The target is a bacterial heavy-metal-associated domain-containing protein.

Target sequence: MMIQEKFLVGGMTCSACSAHVQKAVEEQAGVQSVSVNLLTNSMKVEFDQNAVSEKEIIAAVEQEGYSSFRQS

Starting nanobody, numbered sequentially along the chain: QVQLQESGGGLVQAGGSLRLSCAASGYPVSSLLMGWYRQAPGKEREFVAAIFIKGDTAYADSVKGRFTISRDNAKNTVYLQMNSLKPEDTAVYYCAARRLYDYDNIYWGQGTQVTVSS

Modelled complex:
């Protein structure tokens, strides 16, 4: 089932940081789209919850050196 | 094991201010992802504010400009300064913490009631 969730992302200090986060999350199997917002320290992720979990999305972000909470 | 204790809630008139505190033990707040959530009667718990390890912050749209999250590492405590309070801010406020790379554990406080009368 495709859902859209908003995640908080900490530690992004520049456009290169947001690009790294976007790429890391987009590469997760089951992720349809990622929109990173550096101004609000957030990202919107559309994903198939049968193929990828919120924990795996958070792990992808944190393995790149950033941090994440699910907003909702 | 991280333990969280909220305080500072109460009854306040609309337009007033409160400061919530979340005292942490068992782990330094400088190394935690910390945030505030709230739950009003009949509603789902919703995000309010977060402070990340580097000190950067994020806020829900409904509180941005009115609420400020901050951290005092020496007291191992996170604060939520709430200004220009509205009746819609009435809720139980929860402190939450997560350790970096810990995807299975979210630590929650017991909650503190904030009631804003009109």

Every structure and every effect on binding described here is predicted by computation rather than measured.

## Round 1: R98V

R98V replaces an arginine in the binder's CDR3. Arg98 forms a salt bridge with the target's helical Glu62 and reaches an adjacent strand, where it hydrogen-bonds to the Ser68 backbone and lies against Phe69. The modelled interaction gets much weaker than that of the parent sequence, the best design so far, and the edit is dropped. The variant cannot be placed reliably on the target, probably because valine is too short and apolar to link helix and strand.

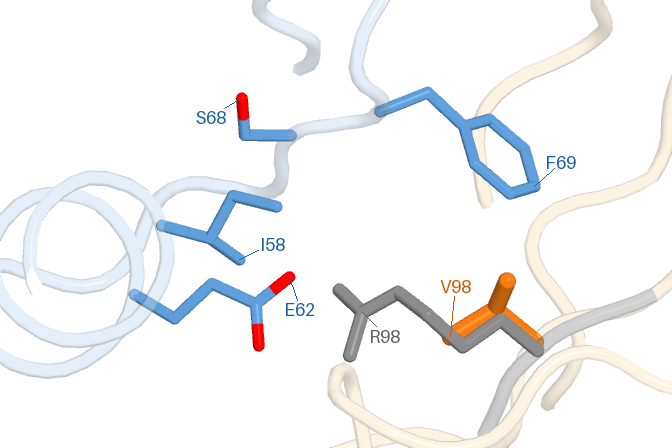
R98V laid onto the parent's pose, with the old side chain gray, the new one orange, and target residues Ile58, Glu62, Ser68 and Phe69 blue. Throughout, dashed lines are the polar contacts of just the one model drawn; the text counts only contacts that most of the models share.

## Round 2: R98Q

R98Q puts glutamine in place of the same arginine, between the target's Glu62, Ser68 and Phe69. Again the modelled interaction weakens sharply, and the parent sequence stands. No dependable binding arrangement emerges. Glutamine can donate hydrogen bonds but is neutral, which suggests that polarity alone does not satisfy Glu62.

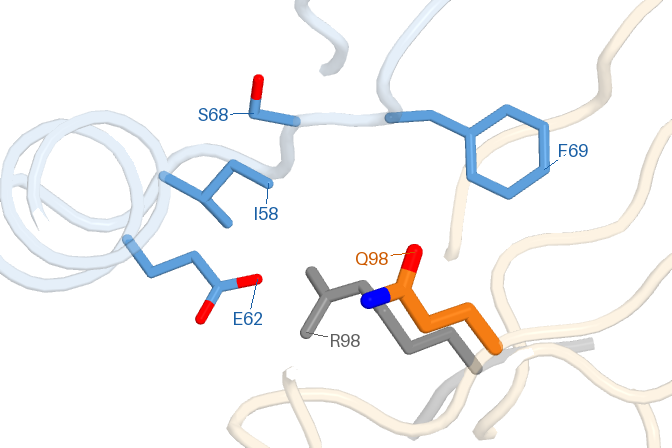
R98Q beside the target's Ile58, Glu62, Ser68 and Phe69.

## Round 3: R98G

R98G removes the side chain that pairs with the target's Glu62 and touches Ser68 and Phe69. The result is a far weaker modelled interaction, so Arg98 stays. The complex has no well-defined geometry. Glycine offers neither charge nor packing surface, and may also loosen CDR3.

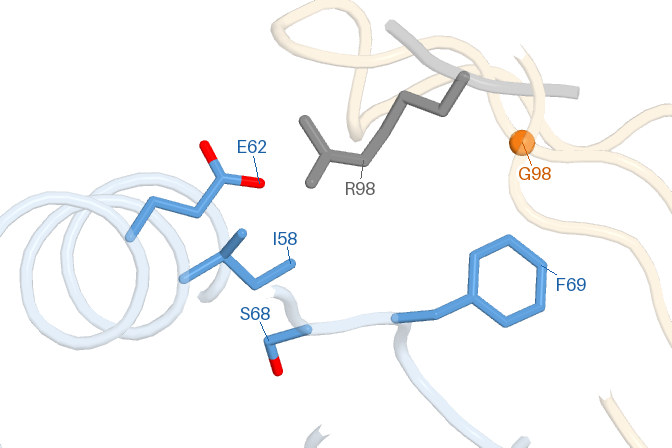
R98G with target residues Ile58, Glu62, Ser68 and Phe69.

## Round 4: L33P/D56Q/L100S

L33P/D56Q/L100S alters every CDR. Leu33 in CDR1 rests on the target's Ser67 and Phe69, Asp56 in CDR2 lies against Gly10 and hydrogen-bonds to the Gly11 backbone, and Leu100 in CDR3 touches Glu62 and Ser67. The modelled interaction becomes much weaker, and none of the edits is kept. The binder's position is now uncertain. Lost leucine packing, lost charge or a backbone strained by proline could each contribute, but their effects cannot be separated.

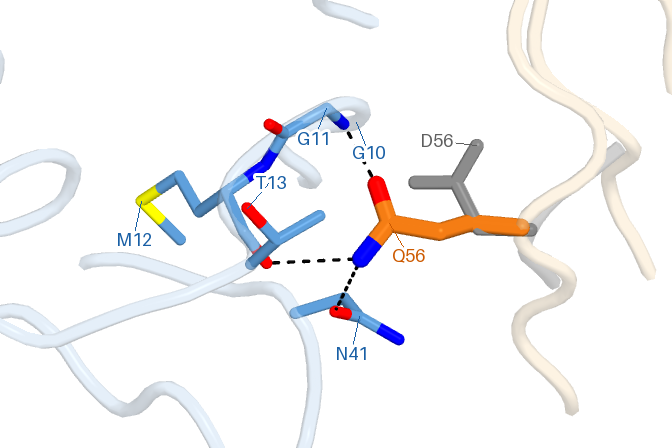
D56Q near the target's Gly10, Gly11, Met12, Thr13 and Asn41.

## Round 5: A50L/D56P/R98G

In A50L/D56P/R98G, the CDR2 residue Ala50, which only grazes the target's Leu8 and Phe69, changes along with Asp56 and Arg98, the partners of Gly11 and Glu62. A large weakening of the modelled interaction follows, leaving the parent sequence unchanged. No credible complex is predicted. R98G does comparable damage alone, so little can be learned about the accompanying edits.

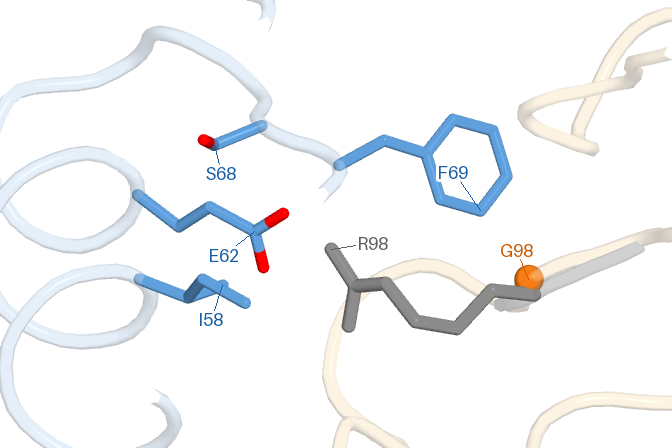
R98G laid onto the parent's pose, beside the target's Ile58, Glu62, Ser68 and Phe69.

## Round 6: R98K

R98K substitutes lysine for the arginine that contacts the target's Glu62, Ser68 and Phe69. The modelled interaction gets much stronger, and this variant becomes the parent sequence. Lys98 retains the Glu62 salt bridge and the packing against Phe69, although the Ser68 hydrogen bond disappears. A long, positive side chain appears to be what valine, glutamine and glycine lack. The contacts do not explain lysine's advantage over arginine, though its smaller charged tip may fit more easily.

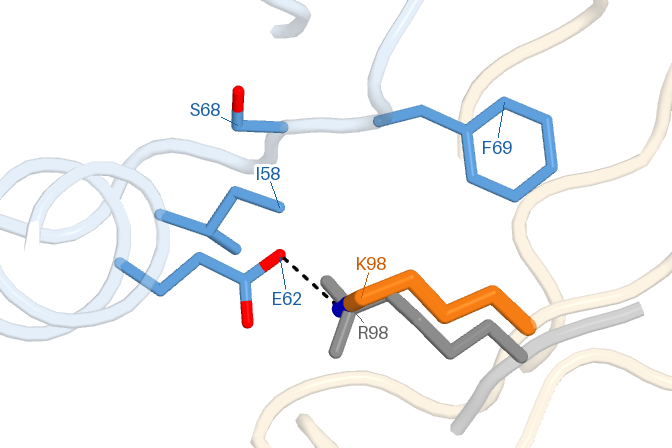
R98K among the target's Ile58, Glu62, Ser68 and Phe69.

## Round 7: I53P/L100R/I106G

I53P/L100R/I106G changes Ile53 in CDR2, which has no consistent target contact, and the CDR3 residues Leu100 and Ile106. Leu100 lies against the target's Glu62 and Ser67, and Ile106 against Phe69. The modelled interaction strengthens, and all three edits pass into the parent sequence.

Arg100 touches Glu62 and hydrogen-bonds to its backbone, while Pro53 just brushes Ser67 and Gly106 has only slight contact with Phe69. The binder's Phe52 also gains contact with the target's Asn41. The new hydrogen bond or a stiffer CDR2 could help, but no single edit can be credited.

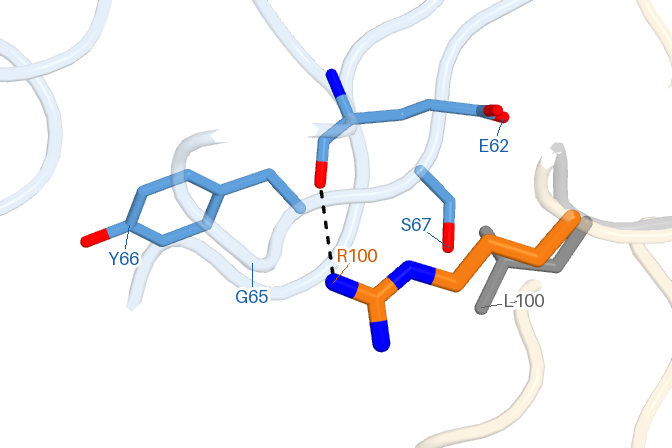
L100R beside the target's Glu62, Gly65, Tyr66 and Ser67.

## Round 8: L33R

L33R introduces arginine in CDR1, where Leu33 now sits against the target's Ser67 and Ser68. This makes the modelled interaction far weaker, and leucine is retained. The variant finds no convincing placement. A long, charged side chain is probably hard to accommodate against this uncharged stretch of strand.

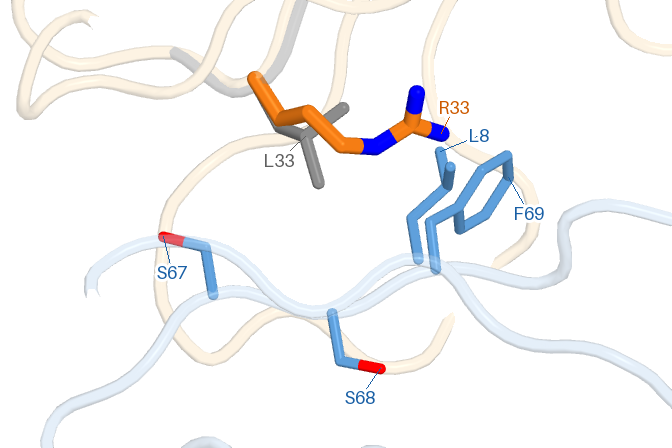
L33R laid onto the parent's pose, with target residues Leu8, Ser67, Ser68 and Phe69.

## Round 9: K98R

K98R returns arginine to the site where Lys98 pairs with the target's Glu62 and leans on Phe69. The modelled interaction weakens greatly, so Lys98 remains. Although the starting design has a defined complex with arginine, this variant does not. The preference for lysine thus holds in both backgrounds, suggesting that shape matters as well as charge.

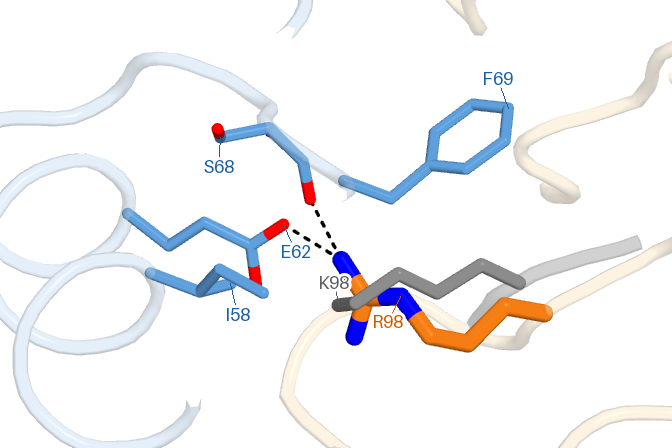
K98R next to the target's Ile58, Glu62, Ser68 and Phe69.

## Round 10: D56G

D56G removes the CDR2 aspartate that hydrogen-bonds to the backbone of the target's loop residue Gly11. The modelled interaction is much weaker, and the edit is discarded. Gly56 makes no lasting contact, and new packing between the binder's Ala50 and the target's Leu8 does not compensate. The aspartate probably secures this edge of the interface.

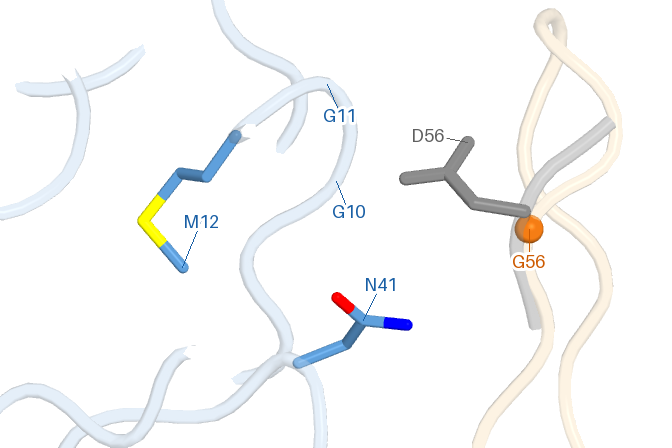
D56G near the target's Gly10, Gly11, Met12 and Asn41.

## Round 11: D56N

D56N exchanges the same aspartate, the partner of the target's Gly11, for a neutral residue of similar size. Here too the modelled interaction gets far weaker, and Asp56 stays. No trustworthy binding geometry is obtained. Since asparagine preserves the shape, the charge is probably important: a carboxylate accepts hydrogen bonds from backbone NH groups more strongly than an amide does.

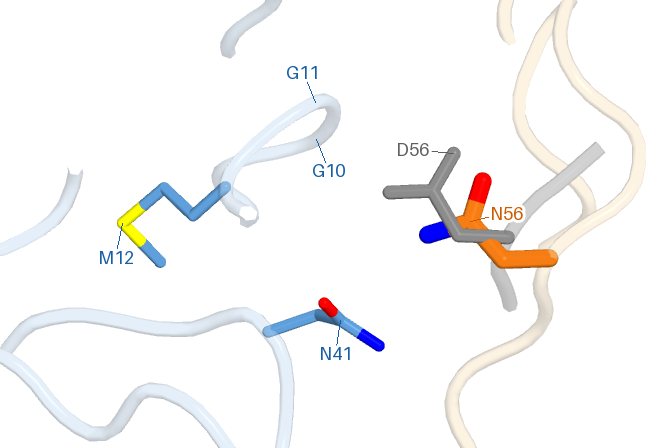
D56N with target residues Gly10, Gly11, Met12 and Asn41.

## Round 12: A58G/Y103H/G106A

A58G/Y103H/G106A edits Ala58 in CDR2, which skims the target's Leu8, Thr40 and Asn41, together with Tyr103 and Gly106 in CDR3. Tyr103 covers Lys55, Ile58, Ala59 and Glu62 on the target helix, and Gly106 grazes Phe69. Together they weaken the modelled interaction substantially and are set aside. The binder has no settled position. Adding one glycine and removing another could disturb the loops, but the cause is unresolved.

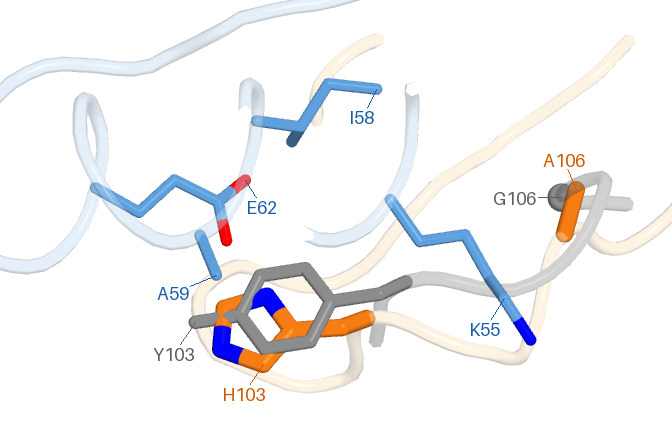
Y103H and G106A, shown with the target's Lys55, Ile58, Ala59 and Glu62.

## Round 13: A96L

A96L enlarges a residue at the base of CDR3 that has no stable contact with the target. The modelled interaction gets stronger, and Leu96 joins the parent sequence. Leucine reaches the target's Phe69, probably burying more of its hydrophobic ring. Elsewhere, Lys98 gains a hydrogen bond to the target's Ser68 backbone, while Leu33 loses contact with Ser67 and the binder's Asp104 loses its salt bridge with Lys55. The gains around Phe69 appear to outweigh these losses.

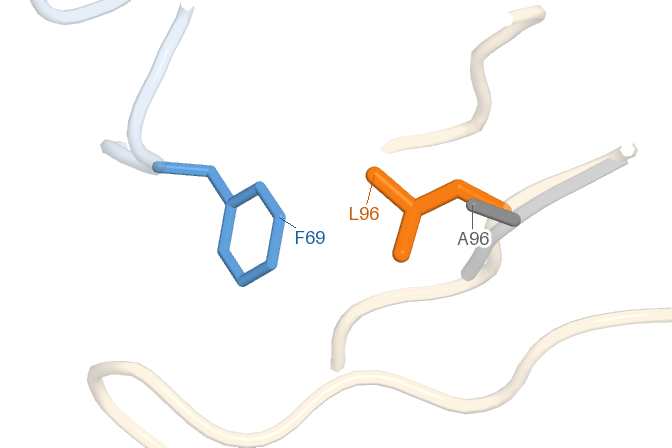
A96L beside the target's Phe69.

## Round 14: Y103H

Y103H, now alone, replaces the tyrosine lying across the target's Lys55, Ile58 and Ala59. The modelled interaction is essentially unchanged, and the parent sequence keeps tyrosine. His103 still touches Lys55 and Ala59, loses Ile58, and hydrogen-bonds to Glu62 through both backbone and side chain. Leu33 regains the target's Ser67, and the binder's Lys54 touches Gly11 and hydrogen-bonds to its backbone.

Polar contacts seem to offset the lost packing. This points to the other edits, or the combination, as the problem in round 12, although that variant lacks Leu96.

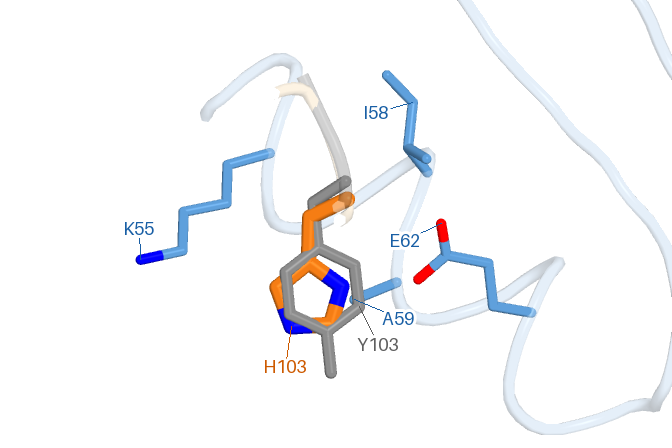
Y103H against the target's Lys55, Ile58, Ala59 and Glu62.

## Round 15: A58Y/R99Y/R100Q

A58Y/R99Y/R100Q changes Ala58, at the fringe of the target's Leu8, Thr40 and Asn41, and neighbouring arginines in CDR3. Arg99 only just reaches Glu62, whereas Arg100 hydrogen-bonds to its backbone. The modelled interaction comes out far weaker, and the edits are rejected. No reliable complex is predicted. Tyr58 may crowd the target, and removing positive charge near Glu62 may also be costly, but neither effect is isolated.

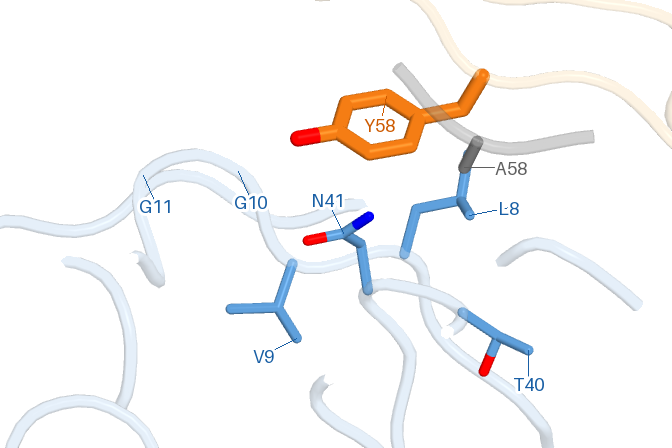
A58Y near the target's Leu8, Val9, Gly10, Gly11, Thr40 and Asn41.

## Round 16: F52H/R100Y/Y103V

F52H/R100Y/Y103V replaces Phe52 in CDR2, which covers the target's Leu8, Val9, Gly10 and Asn41. It also replaces Arg100, bonded to the Glu62 backbone, and Tyr103, resting on Lys55, Ile58 and Ala59. The modelled interaction weakens markedly, so the parent sequence holds. The variant's placement is uncertain. Reduced hydrophobic cover on both strand and helix is a plausible cause, as is the loss of Arg100, but their shares are unknown.

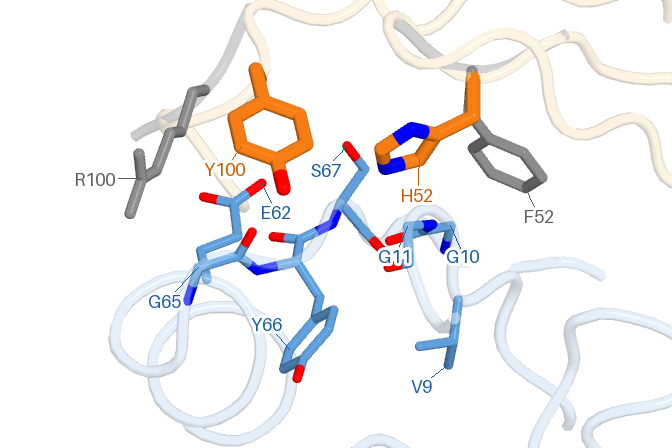
F52H and R100Y laid onto the parent's pose, with the target's Val9, Gly10, Gly11, Glu62, Gly65, Tyr66 and Ser67.

## Round 17: D104E

D104E lengthens the acidic CDR3 residue that lies against the target's Lys55. The modelled interaction is about as strong as before, and Asp104 is retained. Glu104 still touches Lys55 and forms a hydrogen bond from its own backbone to the target's Arg70. The extra reach does not restore the salt bridge, and the site appears to tolerate either acid.

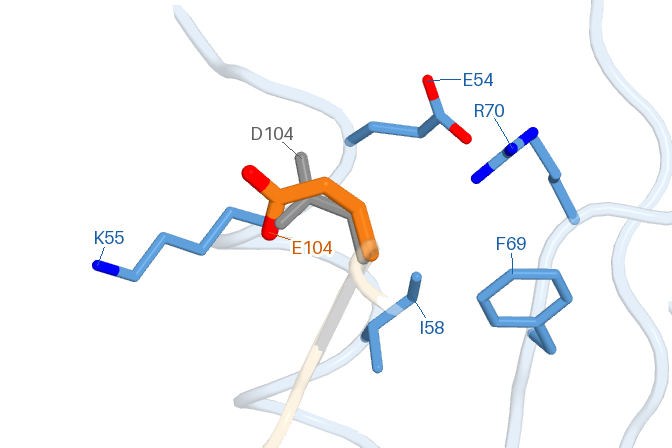
D104E among the target's Glu54, Lys55, Ile58, Phe69 and Arg70.

## What the target favors

The best design is the round 13 variant, which carries I53P/A96L/R98K/L100R/I106G. Its modelled interaction is much stronger than that of the starting design, and its interface is predicted with confidence.

Final sequence: QVQLQESGGGLVQAGGSLRLSCAASGYPVSSLLMGWYRQAPGKEREFVAAIFPKGDTAYADSVKGRFTISRDNAKNTVYLQMNSLKPEDTAVYYCLAKRRYDYDNGYWGQGTQVTVSS

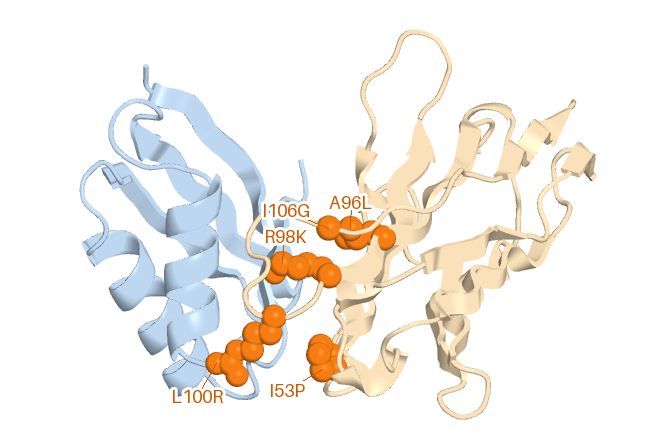
The final complex, with the target pale blue, the binder pale orange and the side chains that differ from the start as orange spheres.

The predictions favor a binder that links the target's helix to the neighbouring strand. Lysine at binder position 98 does this best among the residues tried, pairing with Glu62 while contacting Ser68 and Phe69. Phe69 suits hydrophobic neighbours, supplied by Leu96 and the framework residue Trp108. Along the helix, Arg100 and Tyr101 hydrogen-bond to Glu62, position 103 accepts tyrosine or histidine, and position 104 accepts either acid.

At the other edge, the predictions favor aspartate at binder position 56, facing the target's Gly11 backbone. Phe52 and Phe47 provide aromatic cover around the target's Leu8, while Thr57 and Tyr37 hydrogen-bond to Asn41 and Arg70, respectively, although none of these binder residues is tested individually. The changes that the predictions most clearly disfavor are a neutral residue or arginine at 98, loss of the carboxylate at 56, and arginine in place of Leu33.